# A minibinder against a ricin B lectin domain

The target was a ricin B lectin domain-containing protein from Rhizoctonia solani: MSNTAVPPPGPCYIFNVQSGMAMTLPVESQVDIHKDGTQVQGRAFSGGDIQKWVFERAGNTVGYTIRNVASGTYVGYTQGLQADVNKPVTSNSNTVPLTLVGDAGTGYIILANYRPTLVLDLQGGSRTDGTSVIYGNMTWGDKNQRWKFVAA

The starting design was a 90-residue minibinder: MSKKAKKRLKKAKKLLKKIIKKLRKKGYSKDDQFTVLFSFKGDDPKIYVNPTDEAFDDEDDEDGVKTLLLSSEDDKGNTVFVFNIKLIKN

The site took in the target's N-terminal residues M1 to V6, the stretch from R57 to Y64, and strand and loop residues around V101, P116 and W140. All structures and binding outcomes here were predicted from models of the complex, not measured.

Each mutant carried substitutions in the binder and was compared with the baseline, the best design up to that point. The first baseline was the starting design, which could not be placed reliably on the target.

## The binder's strands and connecting loop

L37K + V80I changed strands 1 and 4, where neither original residue had an established contact. Note: the pair was expected to weaken the complex. The mutant also lacked a reliable pose, so no contact explained the decline, and it was dropped.

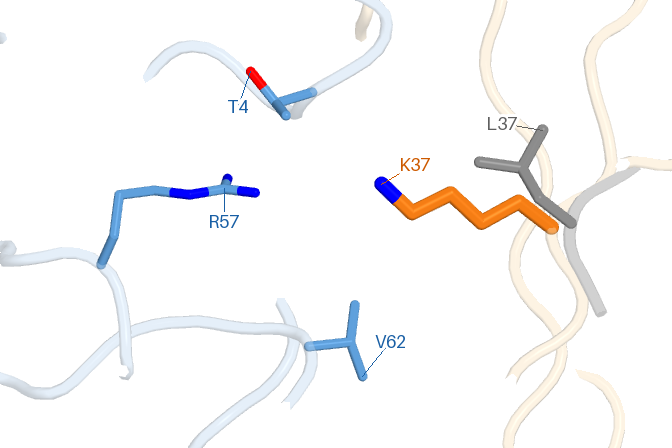
L37K near target T4, R57 and V62, with the old binder laid onto the new pose; in close-ups the old side chain is gray, the new one orange and the target blue. Dashes in these pictures mark polar contacts in a single prediction; the text follows the consensus of the predictions, so the two can differ.

K46L + E54Y replaced charged residues in strand 2 and a loop, again with no known partners. This variant's predicted binding underperformed the baseline. Its placement remained uncertain, leaving the cause unknown, and the starting design stayed.

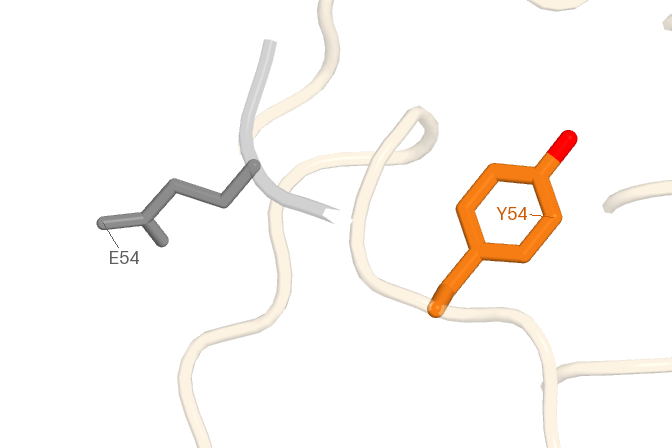
E54Y, with the old binder laid onto the new pose and no target residue close enough to draw.

S39F + A55D altered small residues in strand 1 and the loop, neither with defined contacts. When it came to this pair, predicted binding got far better, and the mutant became the baseline. F39 lay against target M138, T139 and W140, while D55 had no consistent partner. An aromatic ring suits methionine and tryptophan neighbors, so F39 was the likelier contributor, although the substitutions were not tested separately.

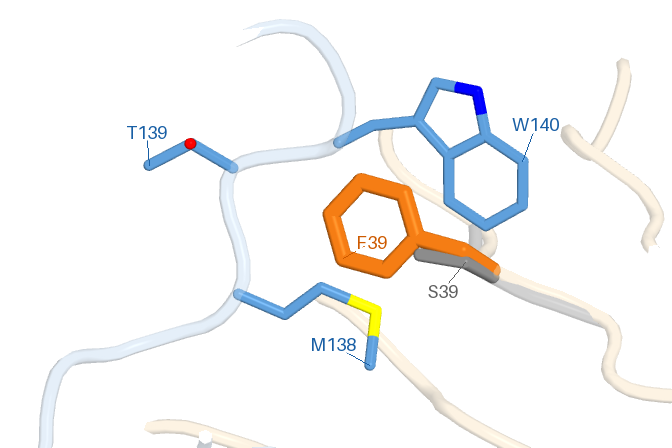
S39F beside target M138, T139 and W140.

## The surface around target V101 and W140

F39D + P51E replaced that ring and a strand 2 proline that rested on target N3. These substitutions were expected to weaken the complex greatly, and were discarded. The model no longer settled on a pose. Aspartate probably made a poor partner for the nonpolar patch, though P51E may have shared the blame.

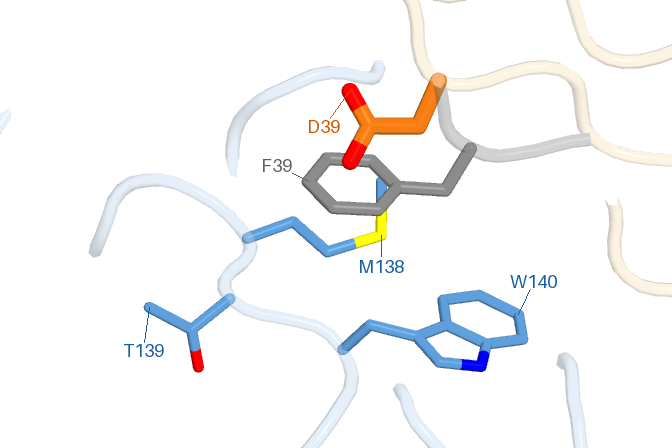
F39D with target M138, T139 and W140.

L37V + S72T changed a leucine nestled against target V101, M138 and W140, and a strand 3 serine against target R115 and P116. The variant's modelled binding fell far short of the baseline, which was kept. No dependable pose remained. Valine might have been too short to fill the leucine's space, or threonine's extra methyl might have crowded the target's loop.

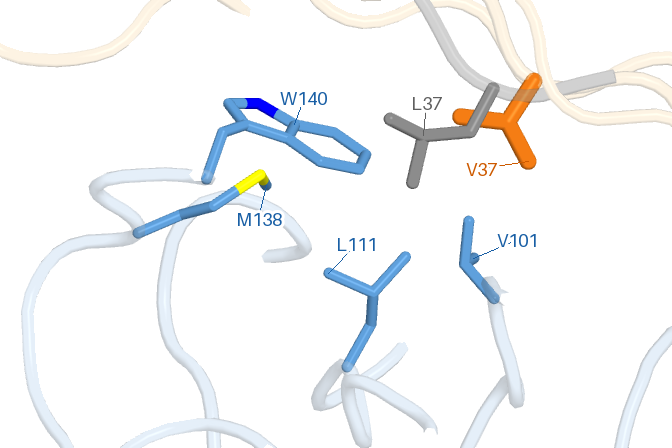
L37V among target V101, L111, M138 and W140.

F39D + L68Y again removed the ring from target M138, T139 and W140, this time alongside a strand 3 leucine with no regular contact. Here predicted binding got much worse, and the mutant was set aside. The binder shifted: D39 only grazed target T117, and Y68 met target V62. Binder K46 lost target W140, and binder Y48 lost target V101 and G102. Two large losses sharing F39D suggested that the ring helped hold the sheet in place.

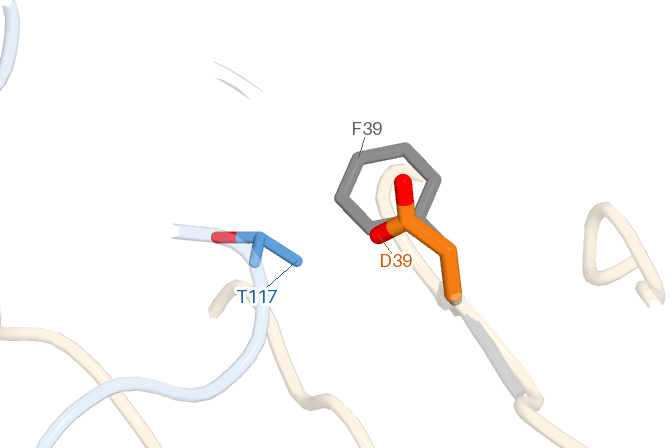
F39D near target T117, with the old binder laid onto the new pose.

L37Y + N50L replaced the leucine facing target V101, M138 and W140, and a strand 2 asparagine that touched target V101 and hydrogen-bonded to the backbone of target G102. A much weaker complex was predicted, so the baseline held. The pose became unreliable. Tyrosine may have been too bulky, and a leucine side chain could not supply the asparagine's hydrogen bond.

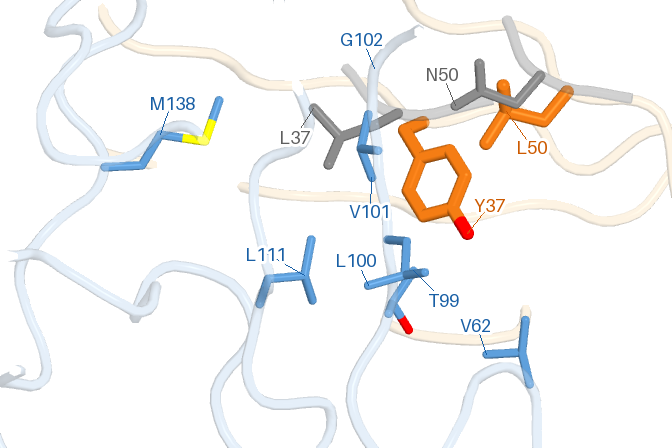
L37Y + N50L with target residues including V62, V101, G102, L111 and M138.

## The loop by target R57 and the flanking strands

D53N + F56I changed two loop residues: D53 formed a salt bridge with target R57, and F56 leaned on target V62. This variant's predicted binding roughly paralleled the baseline, and it was not adopted. N53 only brushed the arginine, while I56 kept the valine contact. The salt bridge therefore seemed dispensable, and an aliphatic side chain apparently could stand in for the ring.

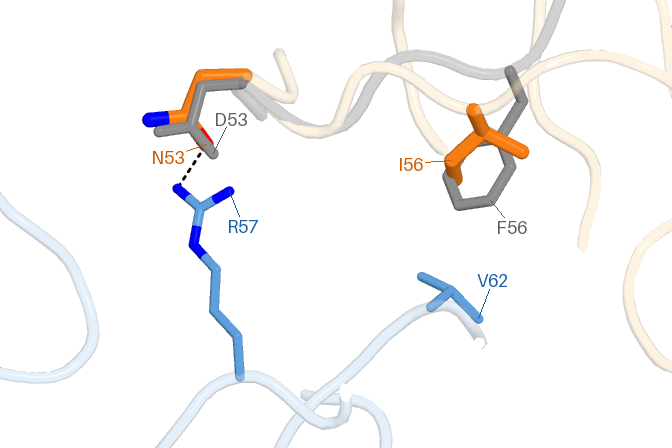
D53N + F56I beside target R57 and V62.

P51Q + L68K replaced the proline against target N3 and the strand 3 leucine that had no steady partner. With this pair, predicted binding improved, and both substitutions were carried forward. Q51 made backbone-to-backbone hydrogen bonds with target N3 and A5, while K68 skimmed target T61 and V62. Unlike proline, glutamine has a backbone NH, which may have eased pairing with the target's N-terminus.

The binder's loop also rearranged, so the gain had no single clear source. Binder D53 gained a backbone hydrogen bond to target R57, and binder E54 exchanged its salt bridge with that arginine for contacts with target G63 and Y64. Binder L69 left target V62.

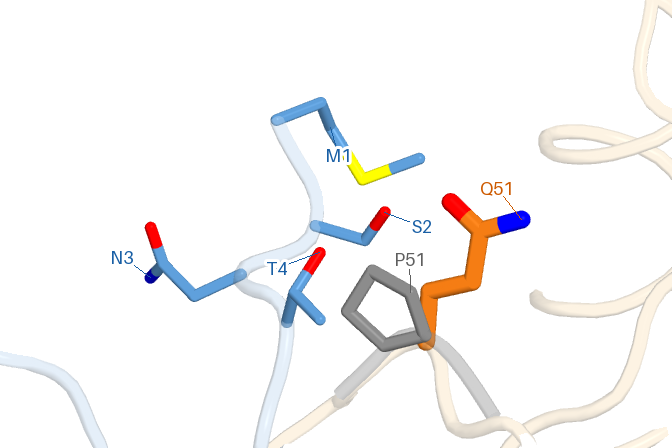
P51Q alongside target M1, S2, N3 and T4.

I47L + S71D altered residues in strands 2 and 3 that lightly touched target W140 and P116, respectively. The pair was expected to weaken the complex severely and was rejected. The binder could no longer be placed with confidence, a result those faint contacts did not explain. A charge beside the target's proline loop could have been costly, as could the loss of isoleucine's preference for strands.

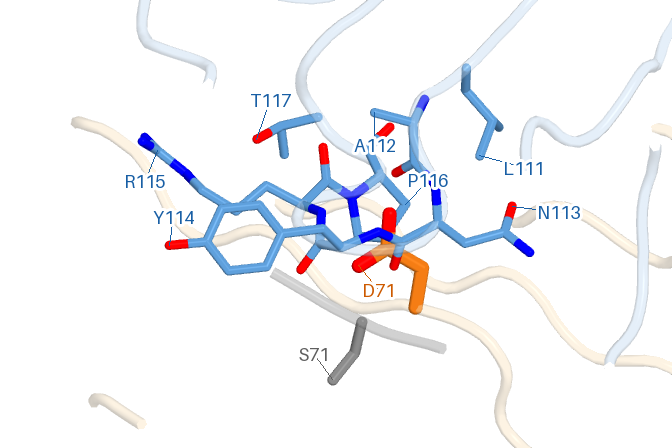
S71D by the target's L111 to T117 segment, with the variant laid onto the earlier design's pose.

E54R + L70I replaced the glutamate that touched target G63 and Y64 and hydrogen-bonded to the G63 backbone, plus a strand 3 leucine against target N113. The variant's computed binding badly underperformed the baseline, which stood. R54 hydrogen-bonded to the backbone of target G59 and T61 but pressed against target R57, making charge repulsion a plausible cause. I70 now met target V62, and binder F56 lost that contact. Strand 3 gained contacts around target N113, R115 and P116, though binder S72 left R115.

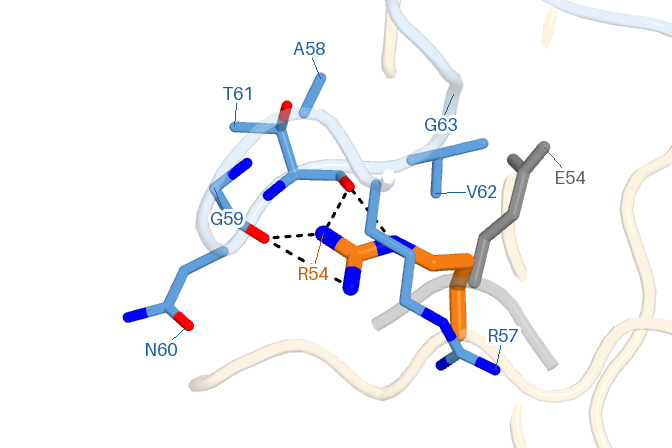
E54R beside the target's R57 to G63 segment.

D55N + F56V changed an aspartate that grazed target T61 and V62, and the phenylalanine on target V62. Predicted binding stayed about where it was, as did the baseline. N55 lightly touched target R57 and V62, and V56 only just reached target V62. Neither the charge at 55 nor the bulk at 56 appeared essential.

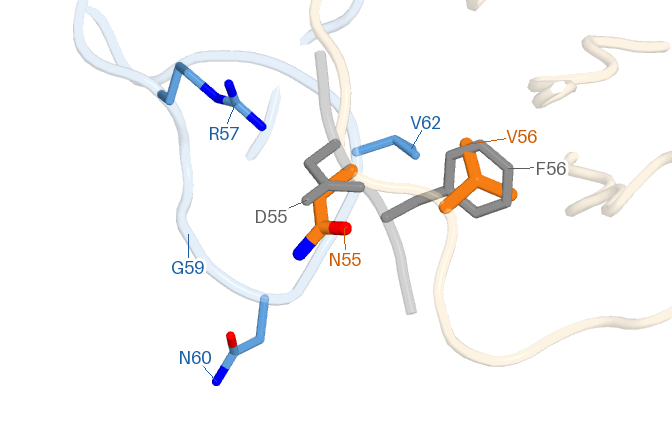
D55N + F56V near target R57, G59, N60 and V62.

## The sheet face and its margins

F39S + T52S restored the original serine in place of the ring on target M138, T139 and W140, and trimmed a loop threonine that brushed target A5 and V6. Note: this was expected to weaken the complex sharply, and it was not kept. The pose was again uncertain. Because binder D55 was still present, the result pointed to F39 as the main source of the earlier gain, with T52S a remaining complication.

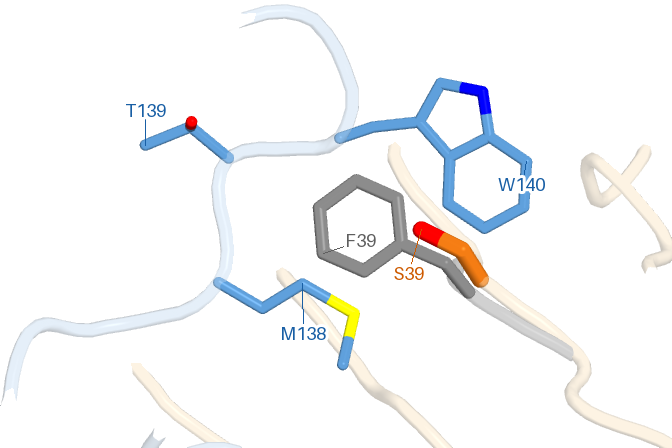
F39S with target M138, T139 and W140, the variant laid onto the earlier design's pose.

D57E + S71A changed a binder loop aspartate with no consistent partner and the serine just touching target P116. This variant's modelled binding was on a par with the baseline and did not replace it. E57 grazed target N60, and A71 stayed in light contact with target P116. The serine hydroxyl seemed unnecessary, so the loss with I47L + S71D probably came from what that mutant introduced.

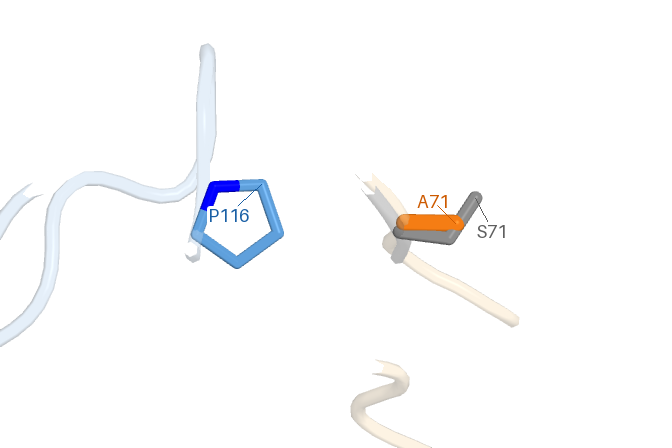
S71A beside target P116.

V49H + Q51M replaced strand 2 residues whose backbones hydrogen-bonded to the target's backbone, V49 at N3 and Q51 at N3 and A5. For this pair, predicted binding was about unchanged, and the baseline remained. H49 had no lasting contact, and M51 only skimmed target T4 and A5. Binder N50 lost target A5 and its hydrogen bond to target G102, while binder Y48 gained a bond to that glycine's backbone. Binder V82 left target L111. The contacts did not explain the even result, but the backbone pairing was evidently not indispensable.

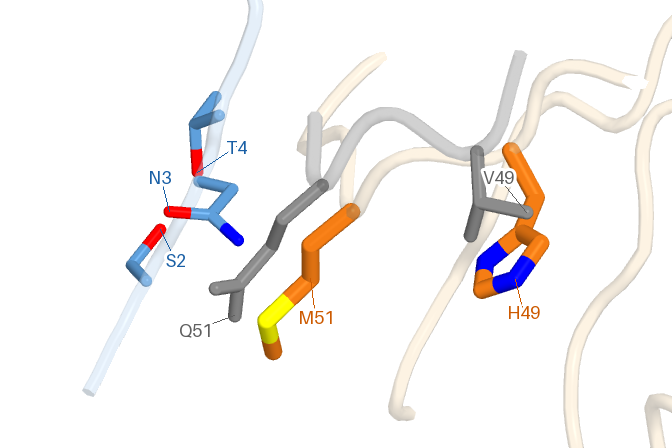
V49H + Q51M alongside target S2, N3 and T4.

Y48Q + E54N replaced a strand 2 tyrosine that lay against target V101, G102, W140 and R146 and hydrogen-bonded to target T106 and R146, along with the glutamate at target G63 and Y64. The pair was expected to strengthen the complex, and it became the baseline. Q48 retained target V101, G102 and W140 but lost the tyrosine's hydrogen bonds, while N54 settled against target V62. Smaller, neutral side chains may have fitted more comfortably, though the contacts did not show which mattered.

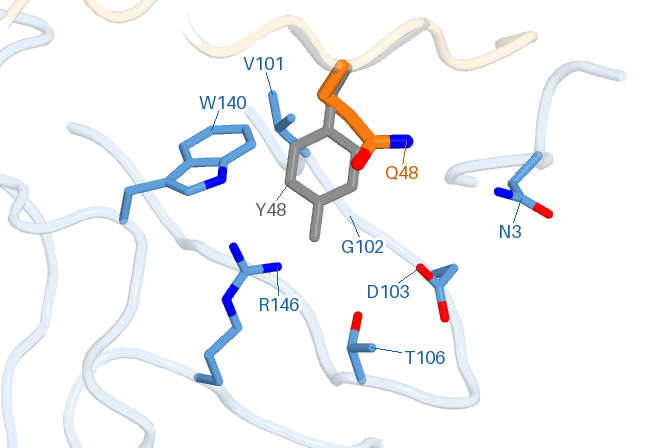
Y48Q with target residues including V101, G102, T106, W140 and R146.

F56L + D57Q changed the ring on target V62 and the binder's unpartnered aspartate. The variant's predicted binding roughly matched the baseline, and it was not taken up. L56 kept the valine contact and Q57 found no regular partner, consistent with a tolerant stretch of loop.

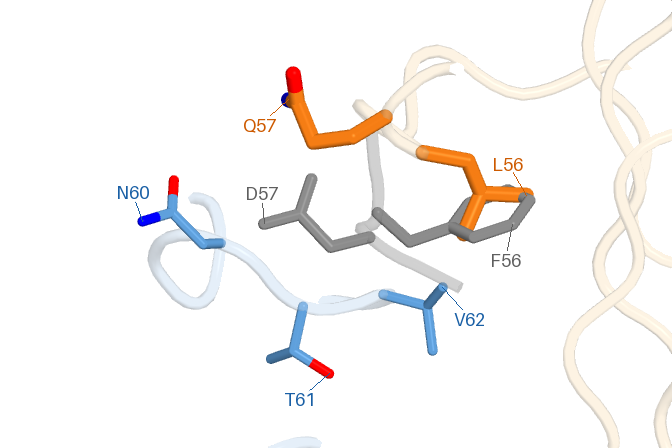
F56L + D57Q near target N60, T61 and V62.

## The complete interface

The best design carried S39F + Y48Q + P51Q + E54N + A55D + L68K. It had a confidently modelled interface and was predicted to bind far better than the start.

Its sequence was: MSKKAKKRLKKAKKLLKKIIKKLRKKGYSKDDQFTVLFFFKGDDPKIQVNQTDNDFDDEDDEDGVKTKLLSSEDDKGNTVFVFNIKLIKN

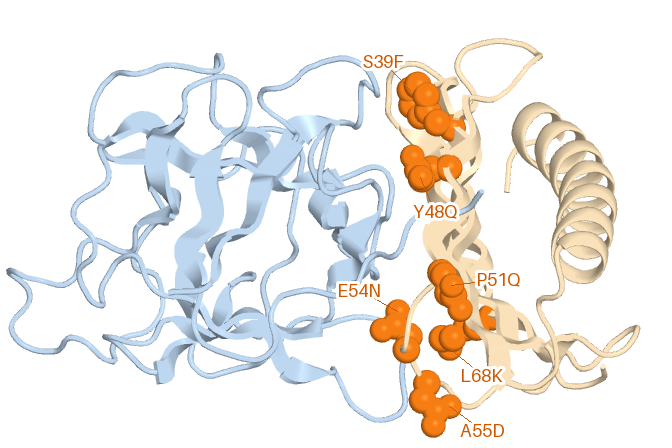
The final complex, with the target pale blue, the binder pale orange and side chains that differ from the start as orange spheres.

The predictions favored, above all, nonpolar cover for target V101, M138 and W140, supplied by phenylalanine at binder position 39 and leucine at 37. Every mutant that replaced either residue fared worse, although each also carried a second substitution. Binder K46 and Q48 bordered this patch, and V80 and V82 extended the cover to target P116 and L111.

Around that core, the models favored neutral polar side chains: glutamine at binder positions 48 and 51, and asparagine at 50 and 54. Binder N50 and Q51 hydrogen-bonded to the target's N-terminal backbone, and the small S72 fitted against target R115 and P116 while bonding to T117. Binder positions 53, 55, 56 and 57 were more forgiving, with several nonpolar side chains accepted at 56.

The predictions argued against small or charged residues at binder position 39, a change of size or charge at 37, and arginine at 54 beside target R57. They also advised caution with I47L, N50L, L70I, S71D and S72T, each seen only within a pair that was predicted to bind far worse.